Side-chain changes in a minibinder against a bacterial MarR family regulator

The target was a bacterial MarR family transcriptional regulator, with this sequence: MTRHDKTATECATKTPAPDASSEPSSADLLRLDNFLCFSVYATGHAFNRVYKPLLDELGLTYPQFLVMAALWEGDDRTIGSLGGALGLESSTLTPLVKRLETAGLLVRRRDTRDERVVRVSLTEKGHALRDAAGGIPACVFEATGMGLAELVALKAGLERLRKGLTAYAQDHGEPGDGR

The starting design, a 94-residue minibinder, had this sequence: SEGERITRRFIREMRELAANIRKYAPGLTDDEVRFIKKLIRAAVARDYDRMRELLKEGAELVKGGTEAFRYTMRLISYFVLKMIRLHEEALRRQ

A model of the two together, with the target as the first chain:
């Protein structure tokens, strides 16, 4: 009794009908080493492991560091703007921002034109932390062991991938979209 | 020295990027390619004052530049800034 041909319902919404005479087996196609998404997933964890000791010296988690980096590029932003920049839902972002406010690195306030909108600005302590974080990108680049041209190409490819996946999800809806 | 070894490596890598810039960073405009090559030439020449000037100019240019330009300039800037710091450290040891 086999169920392999009836249970493929994961990242792909459709599976092409293979030509059985020359196609690899479904077990071959399902190996984790063949999964692009697993490679991206595992790489993200590897980045976090490199970042952790560097960010511990700043008292930041990685998601908190991303919030700070976004504000260092452009201060005084709405929660919505930060969420868009970071690819995070407001429900995920709000606890991060609250923790950073408690740490004295930023303040939240209501937008003067729409009190339902929350704005976020760095404190003097939050601005000053940028100097202490200044060496982190170089350490991470060294940790990759990759050359400049390879990194440029990889970054461009990852951005194209992210945009394609995001556009697909918007066009085809997420689970429950057809309600 | 270690700093000199790193500097020579970075120059080699920037030469490789410049020689093949459109392969590695498709989507750059002609003006953006020209600016990147100008910055890399300054780094290859170890013209540190010019490198600092071009980093400042690049920071303004990325505000209106393509997405490819912003990402490429961020990476180049890290390498160029590292070279500048290694040079400054070497001067302080003398």
């Amino acid at each position: 009794m086999t169920r392999h041909d009836k249970t493929a319902t994961e990242c792909a919404t459709k599976t092409p009908a293979p030509d059985a005479s020359s196609e690899p087996s479904s077990a071959d196609l399902l190996r984790l080493d063949n999964f692009l998404c697993f490679s991206v997933y595992a790489t993200g964890h590897a980045f976090n492991r490199v970042y952790k000791p560097l960010l511990d010296e700043l008292g930041l988690t990685y998601p908190q560091f991303l919030v700070m980096a976004a504000l260092w590029e452009g201060d005084d932003r709405t929660i919505g703007s930060l969420g868009g920049a970071l690819g995070l839902e407001s429900s995920t972002l709000t606890p991060l921002v609250k923790r950073l406010e408690t740490a004295g690195l930023l303040v939240r306030r209501r937008d003067t034109r729409d009190e339902r909108v929350v704005r976020v600005s760095l404190t003097e302590k939050g601005h000053a932390l940028r100097d202490a974080a200044g060496g982190i990108p170089a350490c991470v680049f060294e940790a990759t062991g990759m050359g400049l041209a390879e990194l440029v190409a990889l970054k461009a490819g990852l951005e194209r991938l992210r945009k394609g996946l995001t556009a697909y999800a918007q066009d085809h809806g997420e689970p429950g979209d057809g309600r | 020295s270690e700093g000199e070894r790193i500097t020579r490596r970075f120059i080699r890598e920037m030469r490789e990027l410049a020689a093949n810039i459109r392969k590695y960073a498709p989507g750059l405009t002609d003006d953006e390619v020209r600016f990147i090559k100008k910055l890399i030439r300054a780094a290859v020449a170890r013209d540190y004052d010019r490198m600092r000037e071009l980093l400042k100019e690049g920071a303004e240019l990325v505000k209106g530049g393509t997405e490819a330009f912003r990402y490429t300039m961020r990476l180049i800037s890290y390498f160029v800034l590292k070279m500048i710091r290694l040079h400054e450290e070497a001067l302080r040891r003398q």

Nothing was measured in a lab: every structure and every verdict on a mutation came from a computer model.

Y71→D + T72→Y + Y78→L was predicted to bind worse than the starting design, which was the first template (the best design so far, on which each mutant was built). All three positions lay on binder helix 4. Y71 had rested against target K155 and E159, hydrogen bonding to the latter, while T72 had met target V152 and Y78 had covered target P137 and F141. The mutant could not be placed reliably on the target. An aspartate near E159 may have been repelled, but no single mutation could be blamed, and none was kept.

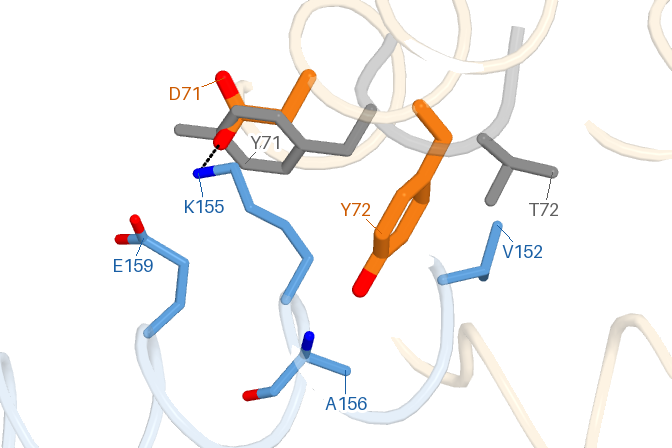
Binder Y71→D + T72→Y beside target V152, K155, A156 and E159, with old side chains in gray, new ones in orange and target residues in blue. Only one of the repeated predictions is pictured each time, with dashes for its possible hydrogen bonds; the text goes by what most predictions agree on, which may be fewer bonds.

With L75→H, predicted affinity fell sharply. The leucine, on helix 4, had nestled among target F141, L151 and V152, and with histidine the model found no dependable binding position. Those target side chains offered no hydrogen-bond partner, so burying a polar ring among them was probably costly. The template kept its leucine.

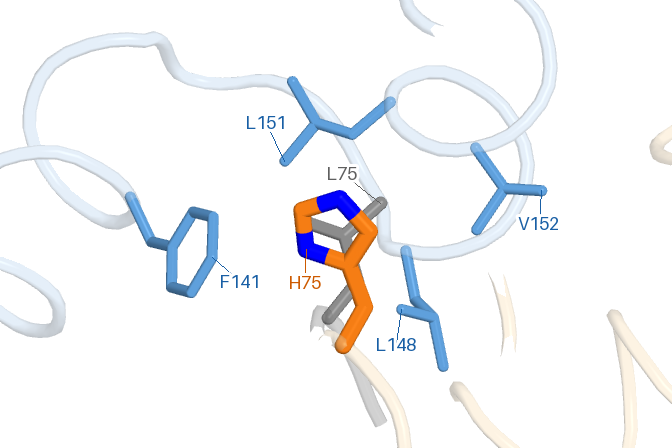
Binder L75→H with target F141, L148, L151 and V152.

E13→K was predicted to be highly damaging and was discarded. E13, on binder helix 1, had lain against target G147 and hydrogen bonded to the backbone of target L148. A carboxylate can accept a bond from an exposed backbone NH at the start of a helix, which lysine cannot do. Losing that bond was a plausible cause, although the mutant's placement was too uncertain to show it.

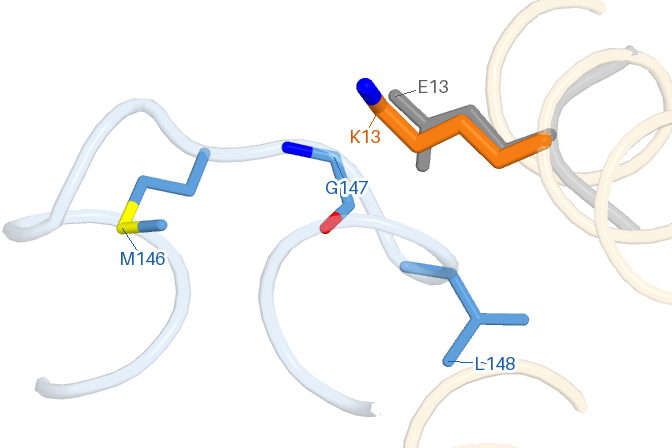
Binder E13→K, overlaid on the template's pose, with target M146, G147 and L148.

E13→K + E67→K was much less likely to bind, by the model, and was also set aside. E67, on binder helix 4, had formed a salt bridge with target K163 while sitting near the like charge of target E159. Lysine would have reversed both relationships, but no trustworthy complex emerged. Since E13→K was highly damaging alone, this pair said little about position 67.

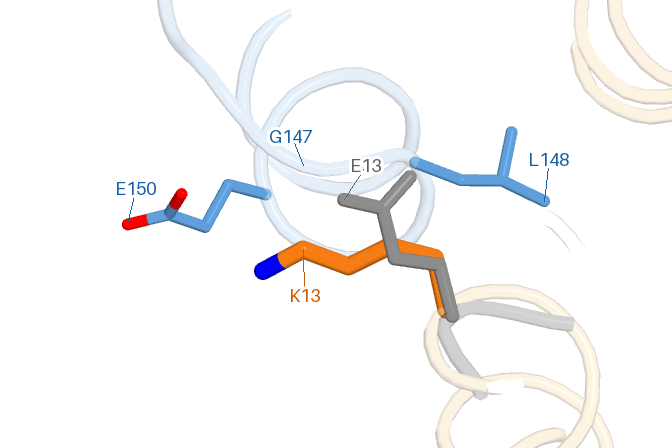
Binder E13→K from the double mutant, overlaid on the template's pose, with target G147, L148 and E150.

L17→S + A25→V was predicted to be strongly deleterious. L17, on helix 1, had covered target L148, A149 and V152, whereas A25, in a binder loop, had only grazed V152. The mutant had no well-defined position on the target. A small polar serine may have left that hydrophobic patch uncovered, though the valine could also have contributed. The template was unchanged.

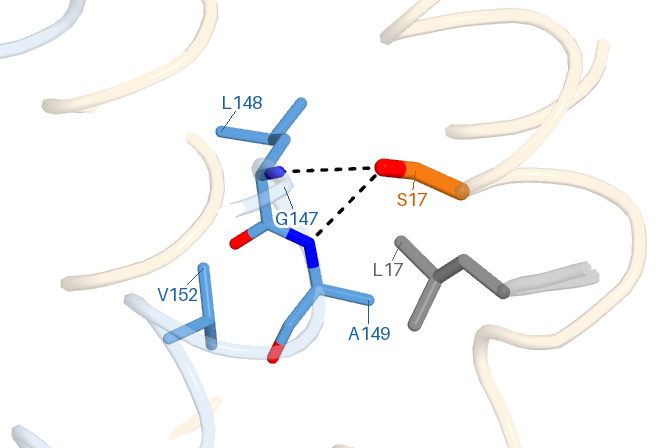
Binder L17→S with target G147, L148, A149 and V152.

For E16→Q + L75→V + F79→L, predicted affinity dropped steeply, and the mutant was rejected. Binder E16 had hardly reached target A149, but L75 had sat against target F141, L151 and V152, and F79, a turn along helix 4, against target L148. The new contacts could not be read with confidence. Shrinking two neighbouring hydrophobic side chains at once may have left a gap in the interface.

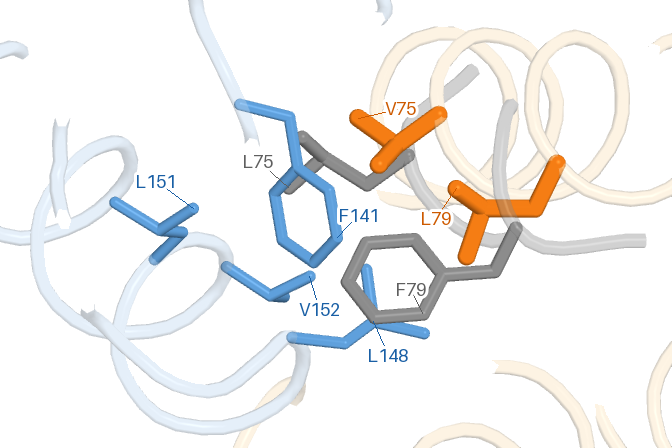
Binder L75→V + F79→L with target F141, L148, L151 and V152.

F79→M was predicted to be beneficial, and this mutant became the template. Methionine touched target L148 just as phenylalanine had, but its neighbours shifted. Binder L75 and I76 both gained contact with L148, while L75 left target V152, and binder E67 replaced Y71 in packing against target E159. The flexible, unbranched side chain perhaps let helix 4 settle around L148 more closely than a rigid ring had allowed.

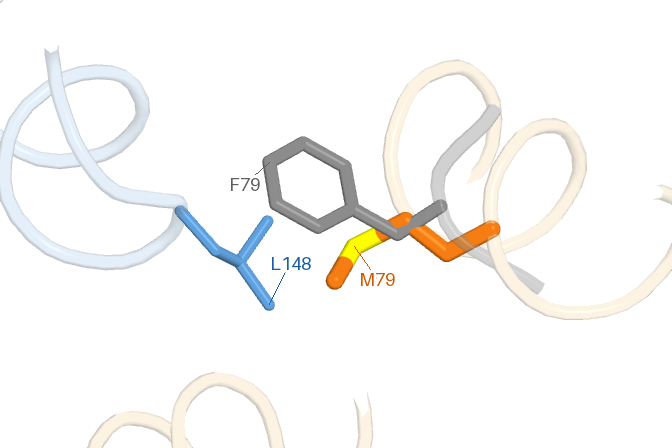
Binder F79→M with target L148.

Predicted affinity rose with Y71→F + Y78→L, and both mutations were carried forward. F71 kept the contacts that Y71 had made in the current template, with target V152 and K155. L78 gave up the tyrosine's hydrogen bond to target E142 but held target A138 and F141 and added P137. Binder M79 now reached F141 too. Neither hydroxyl seemed essential, and a better hydrophobic fit around F141 may have explained the gain, though the credit could not be divided.

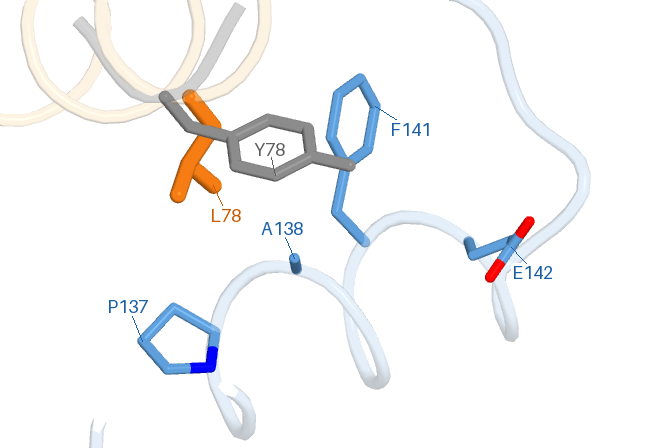
Binder Y78→L with target P137, A138, F141 and E142.

The mutant L17→I + F71→R was predicted to bind far worse, so the template stood. Binder L17 had leaned on target L148 and V152, and F71 on target V152 and K155, but the mutant yielded no reliable arrangement. Arginine would have brought a positive charge beside K155, and isoleucine's branch near the backbone may have fitted position 17 poorly. Either could have been responsible.

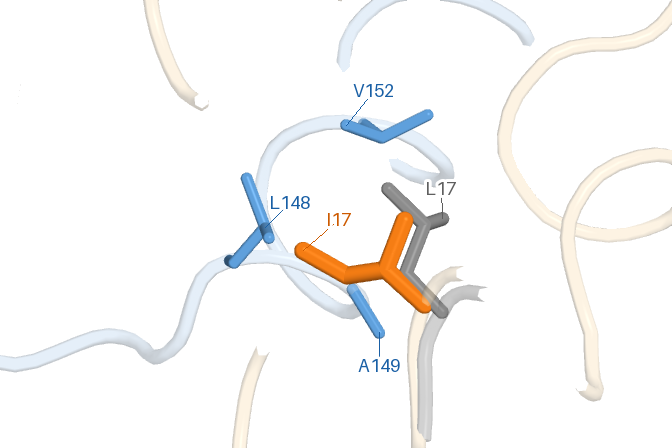
Binder L17→I, overlaid on the template's pose, with target L148, A149 and V152.

F10→Y + L17→F + L75→I was more likely to bind, by the model, and took over as the template. The larger F17 added target A149 to the leucine's contacts with L148 and V152, while I75 added target F141 to L148 and L151. Y10, on helix 1, just brushed F141, where F10 had made no consistent contact. Elsewhere, binder F71 gained target L151 and binder Y24 lost target A153. Fuller coverage of the hydrophobic surface was a likely reason, but the benefit belonged to the three together.

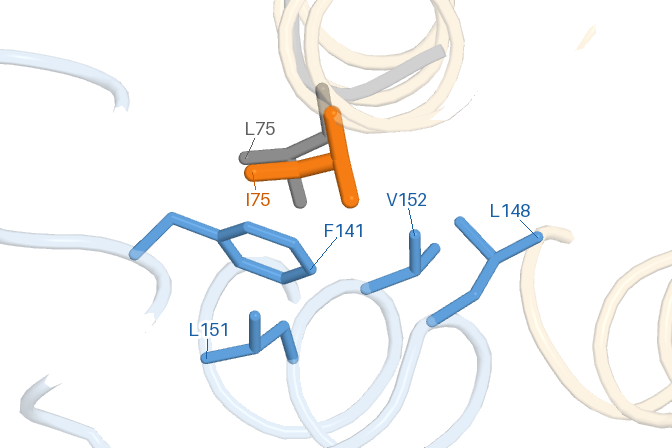
Binder L75→I with target F141, L148, L151 and V152.

R74→H was predicted to be advantageous and joined the template. The arginine, on helix 4, had found no stable partner on the target, whereas histidine lay against target P137. Flat rings often stack well on proline, so this added contact probably accounted for the gain. Histidine thus seemed to suit this spot much better than position 75 next door, amid the target's large hydrophobic side chains.

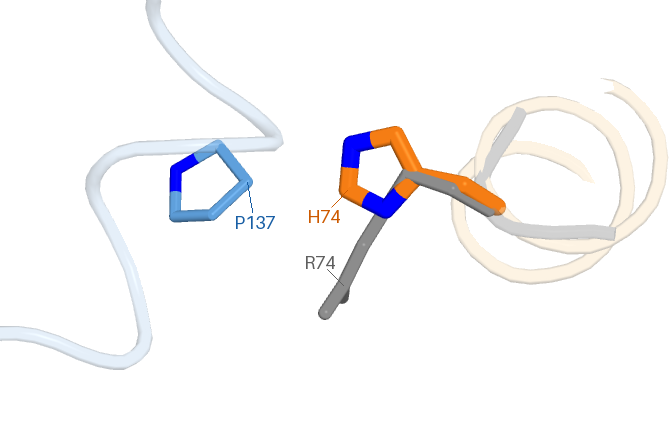
Binder R74→H with target P137.

Predicted affinity fell with E16→L + Y24→F + K82→G, and none of the three was retained. On helix 1, L16 lost the glutamate's marginal contact with target A149, while F24 met A149 as the tyrosine had. On helix 4, glycine removed the salt bridge between binder K82 and target E142. That loss, along with glycine's tendency to destabilize helices, was the most plausible cause, although it was not tested alone.

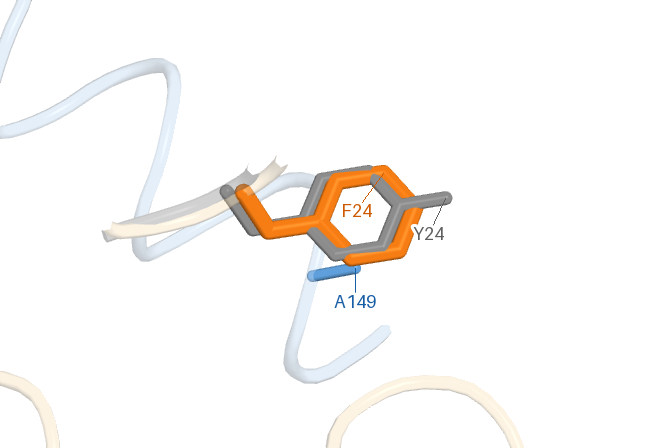
Binder Y24→F with target A149.

F17→L + H74→T + M79→V was predicted to be severely damaging and was dropped. L17 still reached target L148, A149 and V152, but T74 lost the histidine's contact with target P137, and V79 kept target F141 while losing L148. Binder F71 and I75 also came away from target L151. Three smaller side chains together probably thinned the packing across the interface.

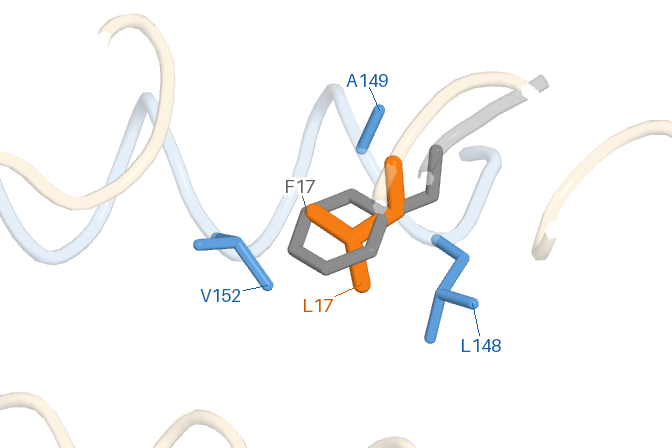
Binder F17→L with target L148, A149 and V152.

A25→M + F71→W + K82→Y made binding far less likely, by the model, and the template remained. W71 stayed on target K155 but moved from L151 and V152 to A156 and E159. Y82 traded the salt bridge with target E142 for contact with target A138, which binder L78 lost. Binder T72 left V152, although M25 and I75 now packed there, and binder R9 paired with E142. New contacts evidently did not guarantee a better design; the bulky tryptophan may have fitted the phenylalanine's hydrophobic site poorly.

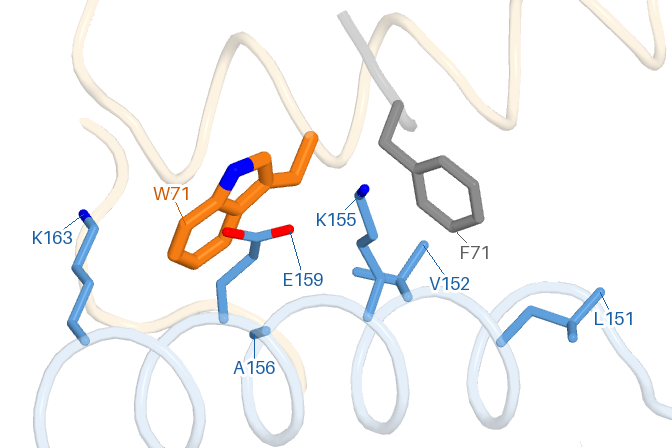
Binder F71→W with target L151, V152, K155, A156, E159 and K163.

E67→D was predicted to be neutral, and the template kept its glutamate. E67 had sat near the like charge of target E159, while the shorter aspartate made no lasting contact with the target. Relieving that apparent repulsion brought no clear benefit, which suggested that it had cost little.

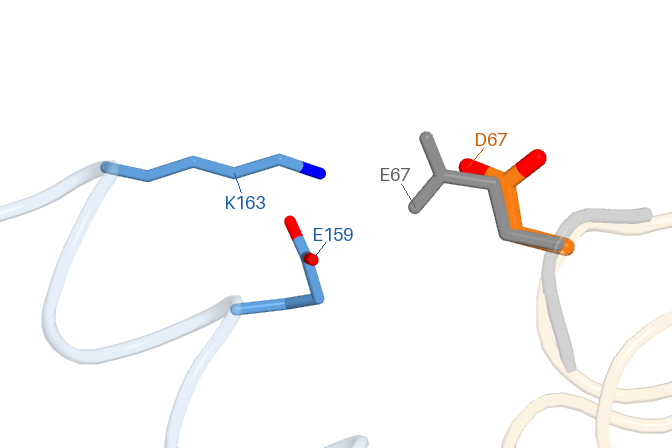
Binder E67→D with target E159 and K163.

With F17→N + T72→Y + M79→S, the design was predicted to bind much worse and was not taken further. Binder F17 had covered target L148, A149 and V152, T72 had met V152, and M79 had spanned target F141 and L148. The model could not settle on a complex for the mutant. Polar asparagine and serine probably stripped hydrophobic cover from L148, and tyrosine may have been too large for position 72.

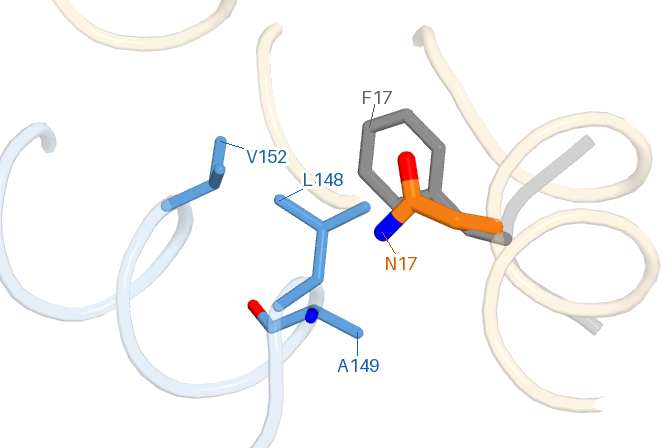
Binder F17→N with target L148, A149 and V152.

M14→D + L78→W brought a large fall in predicted affinity, and neither mutation was kept. M14, on binder helix 1, had only skimmed target L148, while L78 had fitted against target P137, A138 and F141. With the mutant's placement uncertain, the cause stayed open. Aspartate may have put a charge in hydrophobic surroundings, or tryptophan may have overfilled a site that had accommodated tyrosine and leucine.

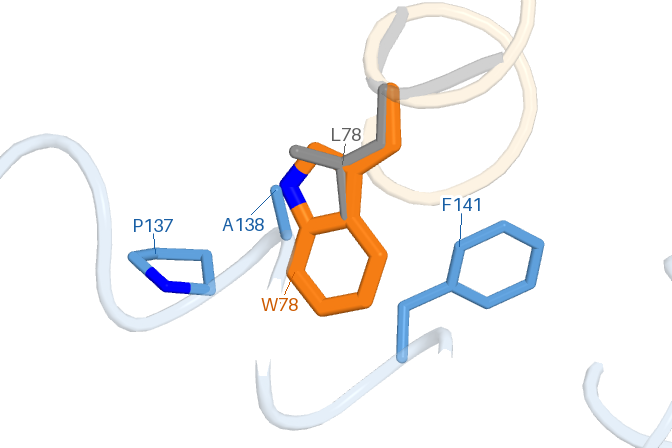
Binder L78→W, overlaid on the template's pose, with target P137, A138 and F141.

Y24→W + M79→I was predicted to be tolerated, with no clear gain, so the template stayed. W24 touched target A149 as tyrosine had. I79 held target F141 but lost L148, and binder I75 lost target L151. The same two losses had appeared in the severely damaged mutant carrying M79→V, so they were unlikely to explain that result by themselves.

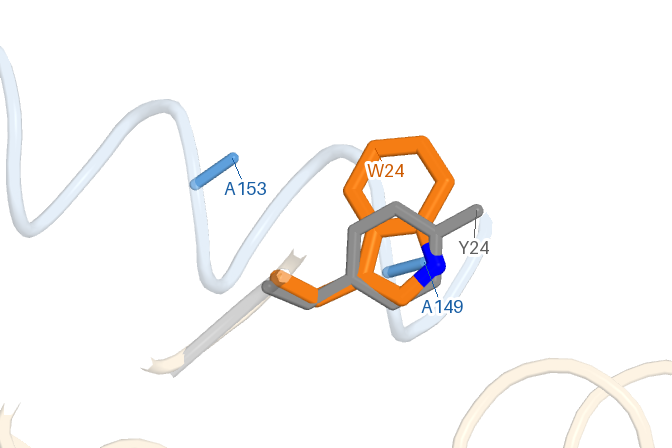
Binder Y24→W with target A149 and A153.

The best design overall carried F10→Y + L17→F + Y71→F + R74→H + L75→I + Y78→L + F79→M. It was predicted to bind far better than the start, with a confidently modelled interface, and had this sequence: SEGERITRRYIREMREFAANIRKYAPGLTDDEVRFIKKLIRAAVARDYDRMRELLKEGAELVKGGTEAFRFTMHIISLMVLKMIRLHEEALRRQ

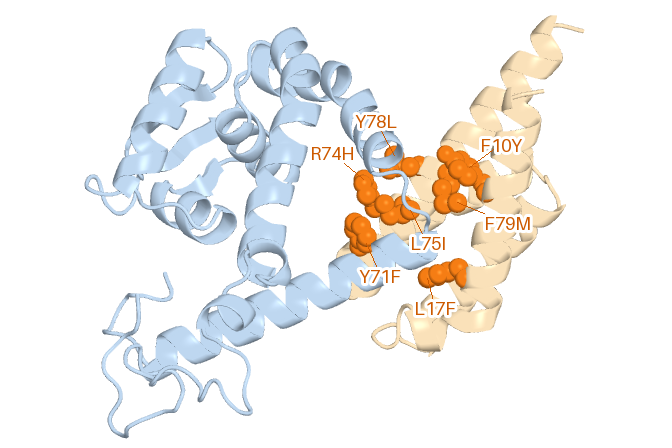
The whole final complex, with the target in pale blue, the binder in pale orange and the side chains that differ from the start as orange spheres.

The predictions favored a binder that covered target F141, L148, L151 and V152 with well-sized hydrophobic side chains from helices 1 and 4. The best combination had phenylalanine at binder positions 17 and 71, isoleucine at 75 and 76, leucine at 78 and a flexible methionine at 79, with the small T72 against target V152 and the H74 ring against target P137. Among the retained mutations, only those at 74 and 79 were predicted to help in isolation. Two polar contacts accompanied this packing, from binder E13 to the backbone of target L148 and, with less direct support, from binder K82 to target E142. Position 67 accepted either acidic residue, and position 24 appeared to have room for a larger aromatic ring.

The predictions most clearly disfavored lysine at binder position 13 and histidine at 75. On the weaker evidence of combined mutations, they also argued against polar residues at 17 or 79, a charge at 14 or 71, glycine or tyrosine at 82, and oversized rings such as tryptophan at 71 or 78 and tyrosine at 72.